# Nanobody substitutions against a DUF4258 domain-containing protein

The target is a DUF4258 domain-containing protein from the Microgenomates group.

Target sequence: MKIILTKHVLKRLEERNIKGVWAKQCAKEPDFVFPAGDNKKAYLKDLGKNYLKVIIVEEGVNLVILTAYWFAKSRLKRYNPN

Starting nanobody, numbered sequentially like the target: QVQLQESGGGLVQAGGSLRLSCAASGRTFSLKSMGWFRQAPGKEREFVATINLIGGSTYYTDSVKGRFTISRDNAKNTVYLQMNSLKPDDTAVYYCAAANIIILRSTSDELYNYWGQGTQVTVSS

Predicted structure:
Amino acid sequence: MKIILTKHVLKRLEERNIKGVWAKQCAKEPDFVFPAGDNKKAYLKDLGKNYLKVIIVEEGVNLVILTAYWFAKSRLKRYNPN
Amino acid sequence: QVQLQESGGGLVQAGGSLRLSCAASGRTFSLKSMGWFRQAPGKEREFVATINLIGGSTYYTDSVKGRFTISRDNAKNTVYLQMNSLKPDDTAVYYCAAANIIILRSTSDELYNYWGQGTQVTVSS
Repeated sequence: MKIILTKHVLKRLEERNIKGVWAKQCAKEPDFVFPAGDNKKAYLKDLGKNYLKVIIVEEGVNLVILTAYWFAKSRLKRYNPN
Repeated sequence: QVQLQESGGGLVQAGGSLRLSCAASGRTFSLKSMGWFRQAPGKEREFVATINLIGGSTYYTDSVKGRFTISRDNAKNTVYLQMNSLKPDDTAVYYCAAANIIILRSTSDELYNYWGQGTQVTVSS
């Protein structure tokens, strides 16, 4: 399995205060996974105050990181209203 | 839309075994994960185990690891919890839960959409 994070994407993540190592850790060992439309998935990992949400395209054995966002834990309640 | 029914609870002596079952019915196509939680009197509900229905991976709370095994019957949307080497501290109401997302390592009950009514497990000394 290879995790692909280009310098172009990494620069945009750094503008959001997201380190490339965090995005790669989330892609490698997510805590849970949402569908994100078409052939994309959202991999999420609990980093303490927030989840890190990493948008992934799965291409064979490769995981391609497209982007990532901080995802507030309070937003999860709207997705699972229990 | 999805109903969960637990069975297999009861009274057992310490060191004994029980197997809990949870049958899912209704619109089960959307289910991606199933798991077990438990609640002892006066305590908060706590995570026990989860199974990813897509890939088959499992995750356990530390206090049950090596003693409990979560598994599934692909043909029937039924999940099992085999509980061995039971201790008085395992006494609780056990709830089956199911989710529309793939859960791998989270213990959060907020990820689960559907819940059973619970089955009592009592472990005597």

All structures and changes in binding come from computational assessment of predicted interfaces, and none is measured.

## Trial 1: Y112W and N113S

Y112W and N113S, both in CDR3 of the starting nanobody, together give a poorer predicted binder. Tyr112 has no persistent contact with the target, and the larger tryptophan only grazes target Asn80. Ser113 keeps the hydrogen bond that Asn113 makes to that same residue. These contacts do not explain the decline, and the starting design remains the template.

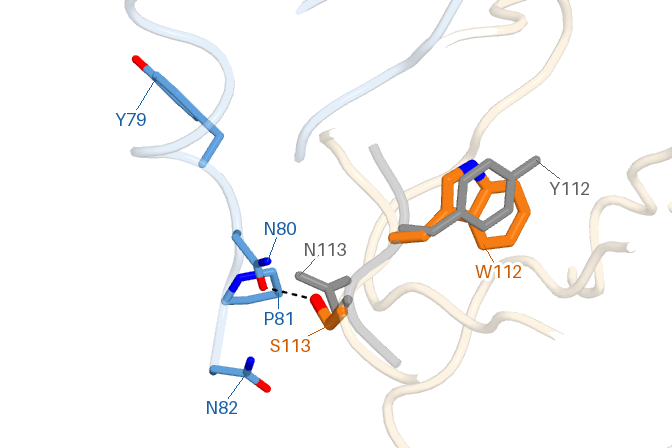
Y112W and N113S near target Tyr79, Asn80, Pro81 and Asn82, with old side chains in gray, new ones in orange and target residues in blue. Here and below, any dashes link polar atoms that lie close in one sampled model; a bond that most other predictions lack is treated as absent in the text.

## Trial 2: R105K and L111I

With R105K and L111I in CDR3, computed binding goes down. In the template, Arg105 lies against target Glu29 and forms a main-chain hydrogen bond with Asp31, while Leu111 rests on target Phe32 and Leu76. The variant has no reliable modelled placement. Since charge and hydrophobicity are preserved, side-chain shape may matter at one or both positions. Neither substitution is kept.

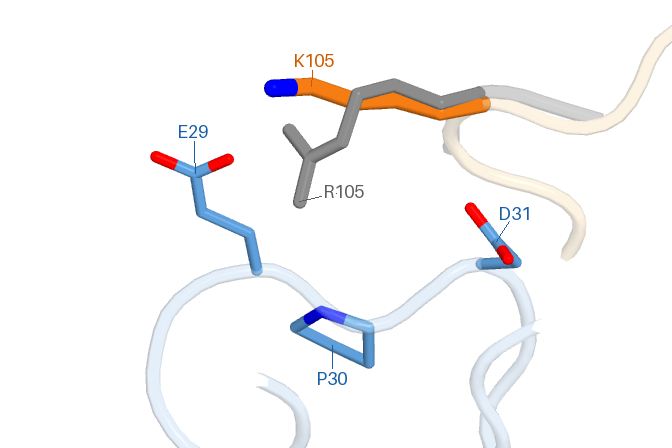
R105K beside target Glu29, Pro30 and Asp31.

## Trial 3: I103V

The CDR3 substitution I103V is predicted to be tolerated, with essentially no change in binding. Isoleucine and valine both make only glancing contact with target Asp31 and Phe32. Valine retains branching at the β-carbon, and the extra carbon of isoleucine appears to contribute little. The template keeps Ile103.

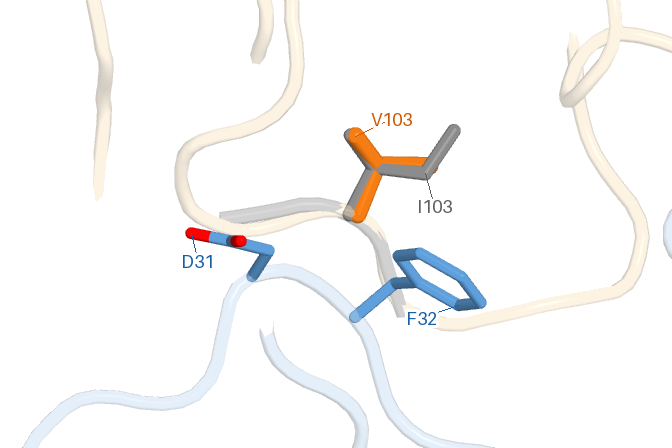
I103V next to target Asp31 and Phe32.

## Trial 4: I102W

I102W, in CDR3, is predicted to stabilize the complex. Ile102 engages the target only through a main-chain hydrogen bond with Val33, which lies in a β-strand. Tryptophan preserves this bond and adds packing against target Val33, Phe34, Pro35 and Lys41. The broad indole ring probably covers nonpolar surface that isoleucine leaves unused. This variant becomes the template.

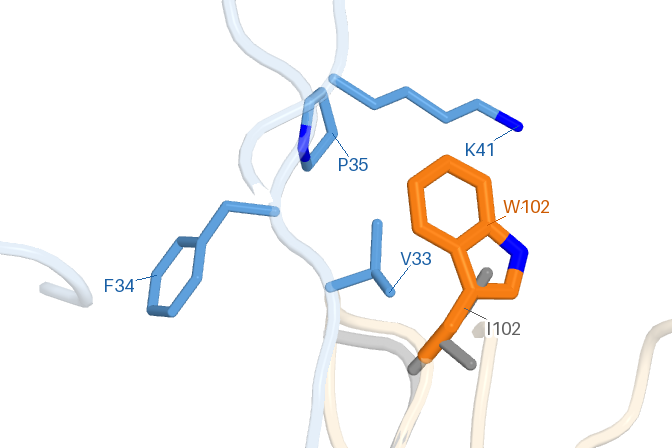
I102W with target Val33, Phe34, Pro35 and Lys41.

## Trial 5: I103L

For I103L, the predicted effect is strongly negative. Ile103 only brushes target Asp31 and Phe32, yet the leucine variant cannot be positioned with confidence, so direct contacts offer little explanation. Because valine is tolerated here, β-branching may help to hold this part of CDR3 extended along the target strand. Ile103 stays.

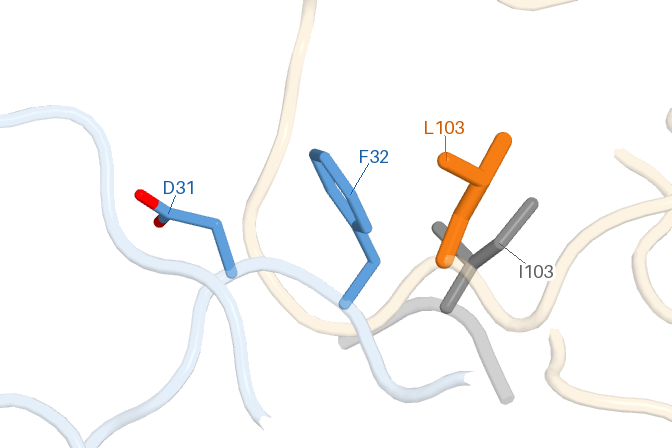
I103L alongside target Asp31 and Phe32.

## Trial 6: S106R

S106R, further along CDR3, gives a much poorer predicted binder. The small Ser106 sits lightly against target Asp31 and Phe32, and with arginine the modelled binding mode becomes uncertain. A long, charged side chain may be hard to accommodate here, even with an acidic residue nearby. The template is unchanged.

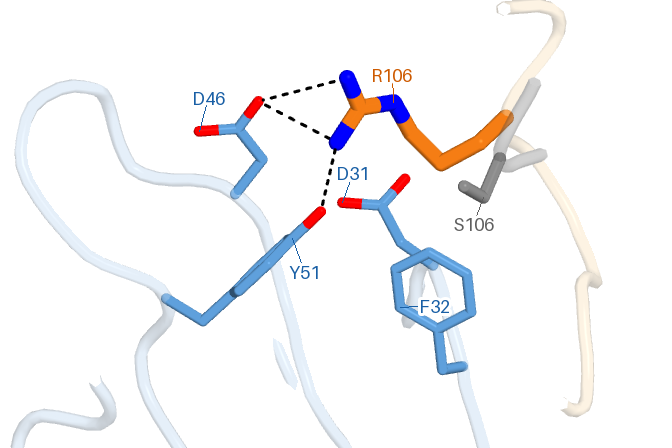
S106R with target Asp31, Phe32, Asp46 and Tyr51.

## Trial 7: I101T and R105P

Combining I101T and R105P in CDR3 is predicted to be highly damaging. Ile101 packs against target Phe32 and Phe34. In the current template, Arg105 forms a salt bridge with target Glu29, a hydrogen bond to its backbone, and the main-chain bond with Asp31.

No dependable arrangement emerges for the variant. Threonine puts a hydroxyl where aromatic rings are packed, and proline lacks both a positive charge and a backbone amide hydrogen. Either could be responsible, and both are discarded.

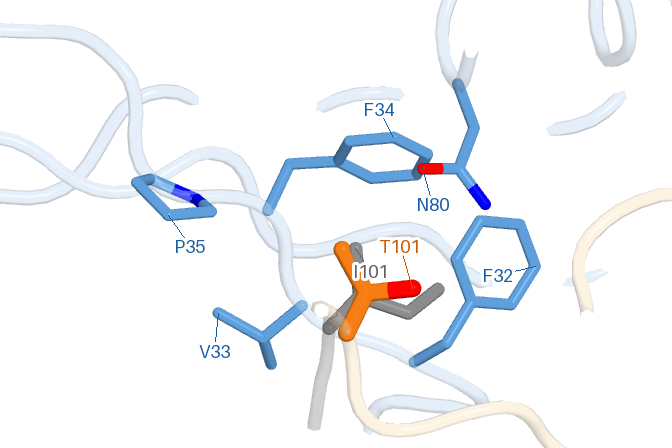
I101T, with the variant laid onto the template's pose, near target Phe32, Val33, Phe34, Pro35 and Asn80.

## Trial 8: N100Y

Computed binding goes up with the CDR3 substitution N100Y. Asn100 makes no lasting contact, whereas tyrosine packs against Tyr79, Asn80 and Pro81 in the target's C-terminal loop. Binder Asn113 also gains a hydrogen bond to the backbone of target Tyr79. The aromatic ring plausibly gives this loop a surface to settle against, extending the interface beyond the strand. N100Y joins I102W in the template.

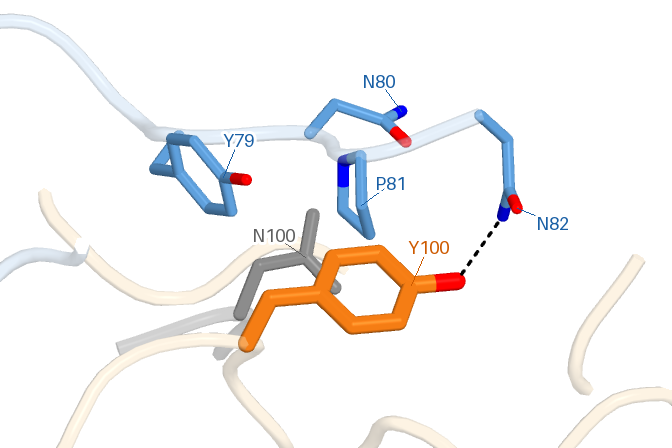
N100Y beside target Tyr79, Asn80, Pro81 and Asn82.

## Trial 9: I103N and L104F

The adjacent CDR3 substitutions I103N and L104F are predicted to destabilize the complex severely. In the template, Ile103 skims target Asp31 and Phe32, and Leu104 contacts Pro30 while bonding to Asp31 through the main chain. The variant's position on the target is unresolved. Loss of β-branching at 103 would fit the earlier trials, but the bulkier ring at 104 could also contribute. Neither is carried forward.

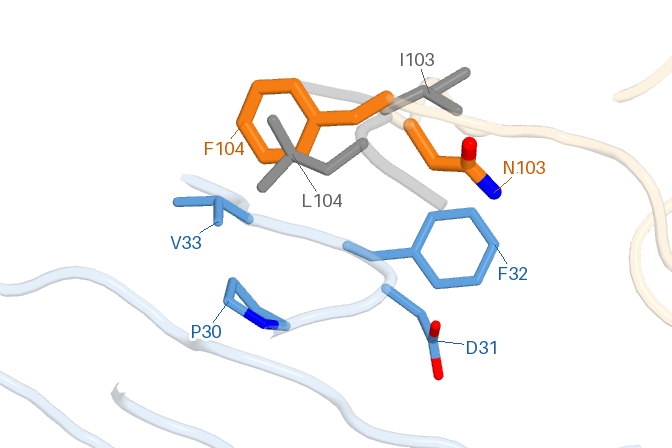
I103N and L104F along target Pro30, Asp31, Phe32 and Val33.

## Trial 10: L104H and N113H

When L104H is paired with N113H, computed binding goes down sharply. His104 retains leucine's main-chain bond with target Asp31 and its contact with Pro30, and adds packing on Asp31. His113 keeps the hydrogen bond to the backbone of target Tyr79 and also lies against Asn80 and Pro81.

However, binder Tyr100 loses its packing on target Tyr79 and Asn80. His113 may compete with it for the same loop, although the two substitutions are not separated here. The template is retained.

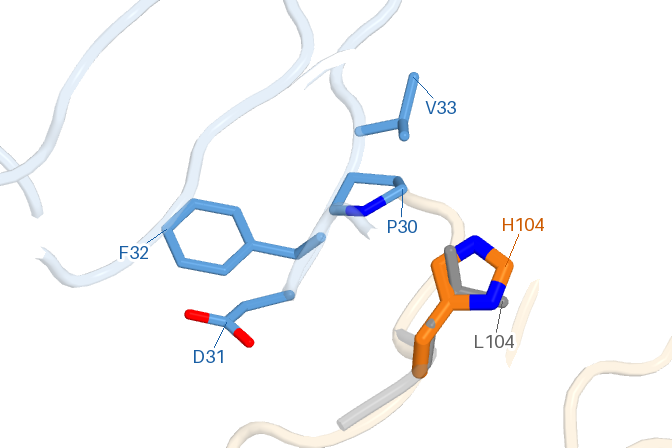
L104H near target Pro30, Asp31, Phe32 and Val33.

## Trial 11: N113D

N113D alone yields a far poorer predicted binder. The hydrogen bond to the backbone of target Tyr79 disappears, and Tyr100 again loses contact with Tyr79 and Asn80. New packing of binder Glu110 on target Lys77 does not compensate. Aspartate matches asparagine in size, but its charged carboxylate cannot donate a hydrogen bond, which may be what the target backbone needs. Asn113 stays.

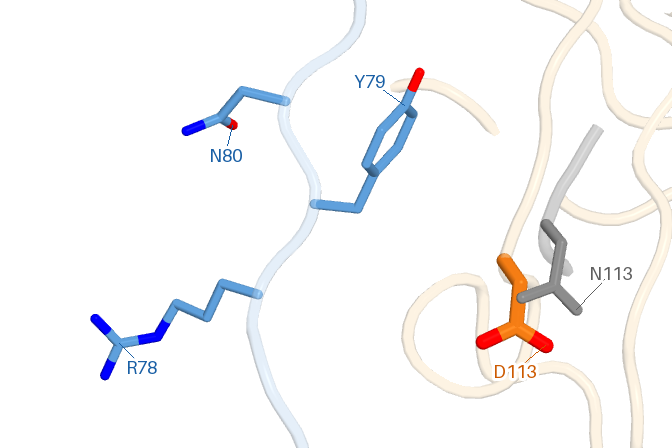
N113D with target Arg78, Tyr79 and Asn80.

## Trial 12: Y100M and L111E

The predicted effect of Y100M together with L111E is strongly negative. Tyr100 packs on target Tyr79, Asn80 and Pro81, and Leu111 on Phe32 and Leu76; the variant has no trustworthy modelled orientation. Methionine replaces a flat ring with a flexible chain, and glutamate brings charge to a hydrophobic patch. Both are plausible liabilities whose shares cannot be assigned, and neither is adopted.

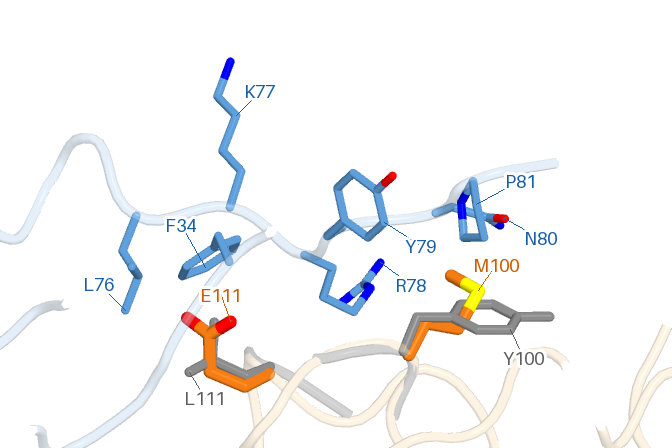
Y100M and L111E, with the variant laid onto the template's pose, near target Phe34 and Leu76 through Pro81.

## Trial 13: I101W

I101W is predicted to be very damaging. Ile101 now sits against target Phe34 and Tyr79, and tryptophan extends this packing to Phe32 and Leu76. Binder Ser30 gains a hydrogen bond to target Asn82, and Arg105 gains packing on Glu29.

At the same time, Asn113 loses its bond to target Tyr79, and binder Glu110 approaches the likewise negative target Asp46. The large ring may force the interface to rearrange at a cost that outweighs the added contacts. The template keeps Ile101.

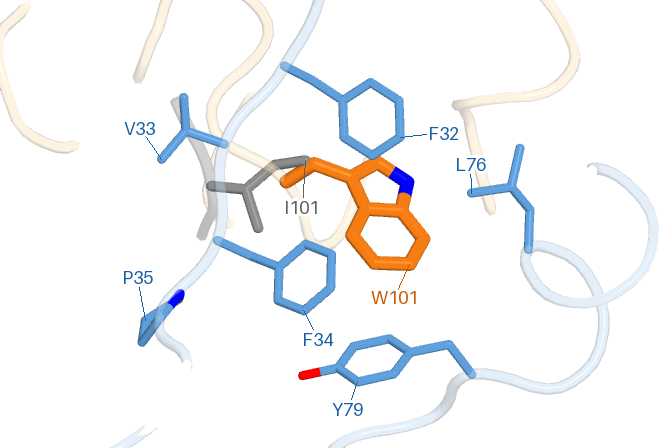
I101W among target Phe32, Val33, Phe34, Pro35, Leu76 and Tyr79.

## Trial 14: N113Q

With N113Q, computed binding drops steeply. Glutamine has the same amide group as asparagine on a longer chain, yet it makes no stable target contact. The bond to the backbone of target Tyr79 is lost, along with Tyr100's packing on Tyr79 and Asn80. A donor group alone thus seems insufficient without the appropriate reach. The substitution is not kept.

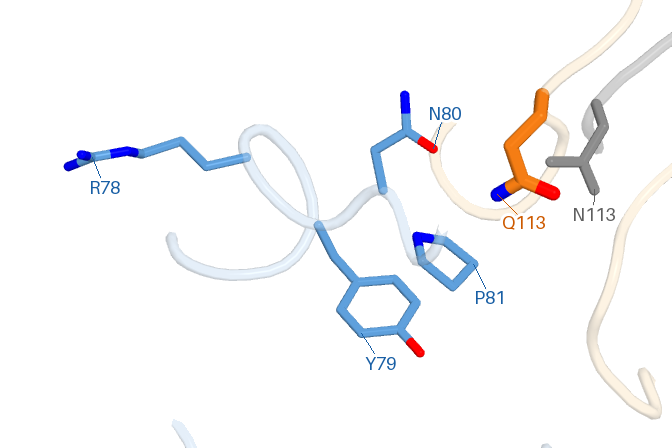
N113Q near target Arg78, Tyr79, Asn80 and Pro81.

## Trial 15: N113S

N113S, this time by itself, is predicted to destabilize the complex substantially. Serine can hydrogen bond to target Asn80 in trial 1, but in this template it has no sustained contact, and Tyr100 once more comes away from target Tyr79 and Asn80. Every replacement of Asn113 in this background disturbs Tyr100, suggesting that the two residues hold the target loop cooperatively. Asn113 remains in the template.

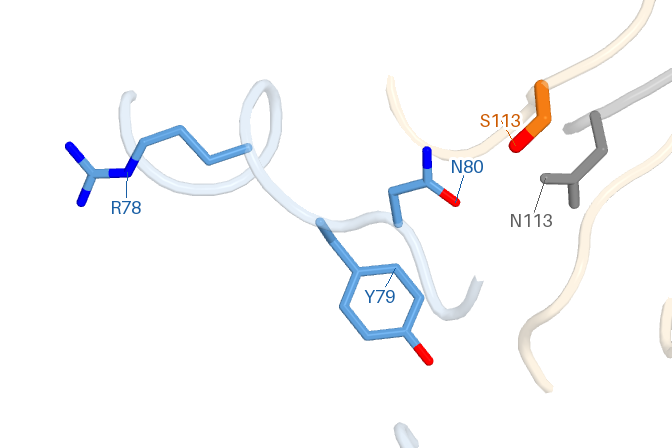
N113S next to target Arg78, Tyr79 and Asn80.

## Trial 16: S106V

The predicted effect of S106V is neutral. Ser106 rests on target Phe32 in this template, and valine contacts both Phe32 and Asp31 without evident benefit. Taken with the arginine variant, this suggests that the position accepts small, uncharged side chains, whether polar or not. Serine is retained.

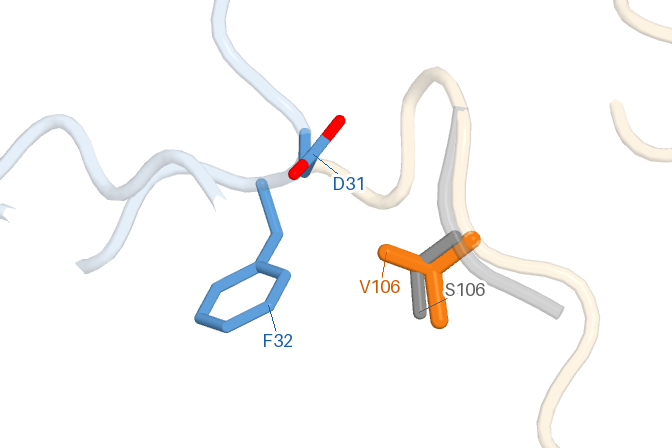
S106V beside target Asp31 and Phe32.

## Trial 17: L104I

L104I leaves computed binding about where it was. Isoleucine preserves the main-chain hydrogen bond with target Asp31, while side-chain packing shifts from Pro30 to Asp31 and Phe32. The two aliphatic residues appear to trade comparable contacts around an intact backbone pairing. Leu104 stays.

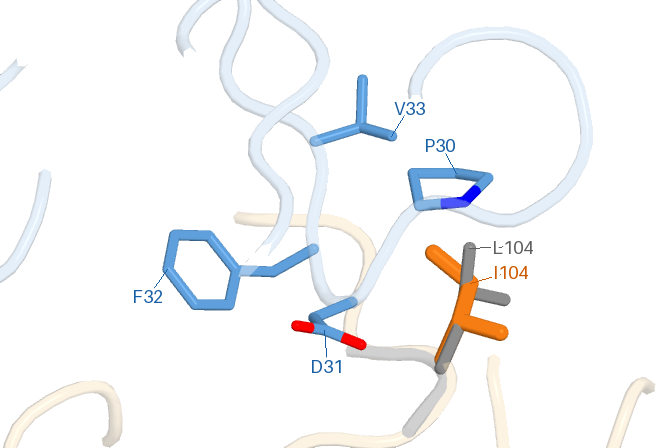
L104I with target Pro30, Asp31, Phe32 and Val33.

## Trial 18: S33T and T107G

S33T in CDR1, combined with T107G in CDR3, is predicted to be advantageous. Neither position makes consistent contact with the target before or after substitution. Elsewhere, binder Ile103 gains packing on target Phe32 and Arg105 on Glu29, while Leu104 leaves Pro30.

The effect is presumably indirect, perhaps because glycine's backbone freedom or threonine's added methyl group alters how CDR3 sits. Neither can be credited individually, and both enter the template.

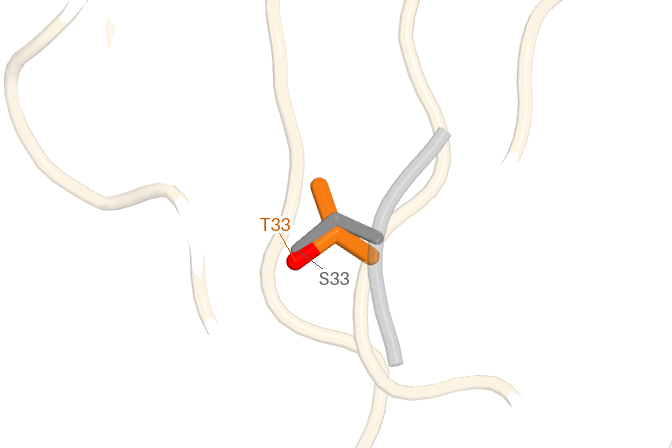
S33T in the binder, with no target residue close enough to be drawn.

## Trial 19: I101L

I101L makes the nanobody a much poorer predicted binder. Ile101 packs against target Phe32, Phe34 and Tyr79, whereas the leucine variant has no well-defined modelled placement. The two residues are isomers, so hydrophobicity alone is unlikely to suffice. Together with the tryptophan variant, this points to a close fit for isoleucine's shape among the aromatic rings. The substitution is dropped.

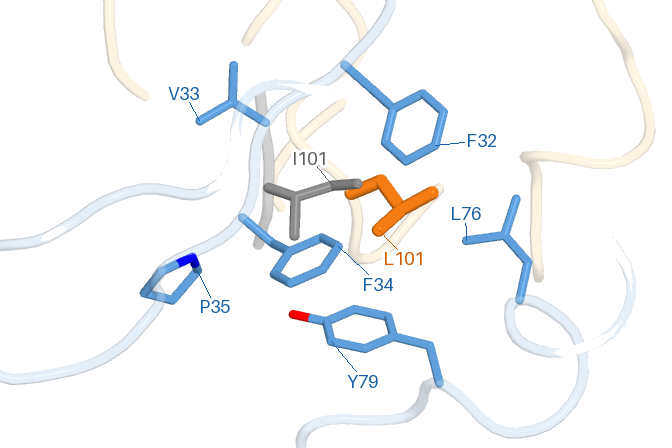
I101L among target Phe32, Val33, Phe34, Pro35, Leu76 and Tyr79.

## Final design

The best design overall is the template from trial 18, carrying S33T, N100Y, I102W and T107G. It is a far better predicted binder than the starting nanobody, and its interface is modelled with confidence.

Final sequence: QVQLQESGGGLVQAGGSLRLSCAASGRTFSLKTMGWFRQAPGKEREFVATINLIGGSTYYTDSVKGRFTISRDNAKNTVYLQMNSLKPDDTAVYYCAAAYIWILRSGSDELYNYWGQGTQVTVSS

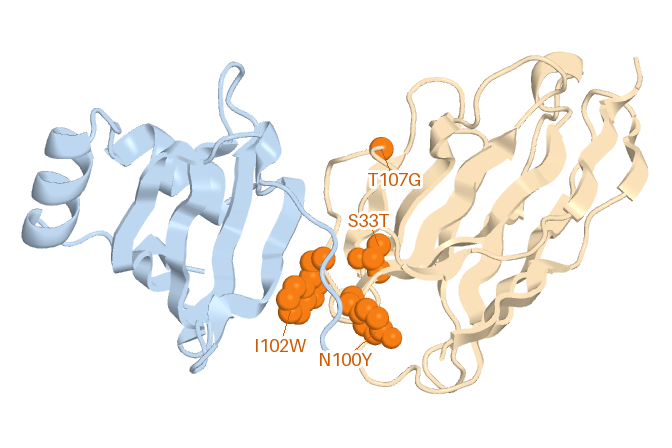
The whole final complex, with the target in pale blue, the binder in pale orange and side chains that differ from the start as orange spheres.

## What the target asks of a binder

The predictions favor a CDR3 that engages both the target's Asp31–Pro35 strand and its C-terminal loop. Along the strand, binder residue 102 pairs through the main chain with Val33, and residues 104 and 105 with Asp31. Tryptophan at 102 adds packing on target Val33, Pro35 and Lys41, while isoleucine at 101 fits against Phe32, Phe34 and Tyr79.

At the C-terminal loop, the predictions favor tyrosine at 100, which covers target Tyr79 through Pro81 and hydrogen bonds to Asn82. It is supported by asparagine at 113, bonded to the Tyr79 backbone. Binder Leu111 packs on target Phe32, Leu76 and Lys77, and the backbone of Glu110 bonds to target Arg78. Hydrophobic Leu111 and positive Arg105, beside target Glu29, seem worth keeping, although both are varied only in pairs.

There is some predicted latitude for isoleucine or valine at 103, leucine or isoleucine at 104, and serine or valine at 106. Thr33 and Gly107 of the binder are favored as a pair. The predictions argue against leucine or tryptophan at 101, leucine at 103, arginine at 106, and aspartate, glutamine or serine at 113. Large aromatic side chains are favored at 100 and 102, where the original side chains leave target surface unused, but extra bulk appears costly at 101, where packing already exists.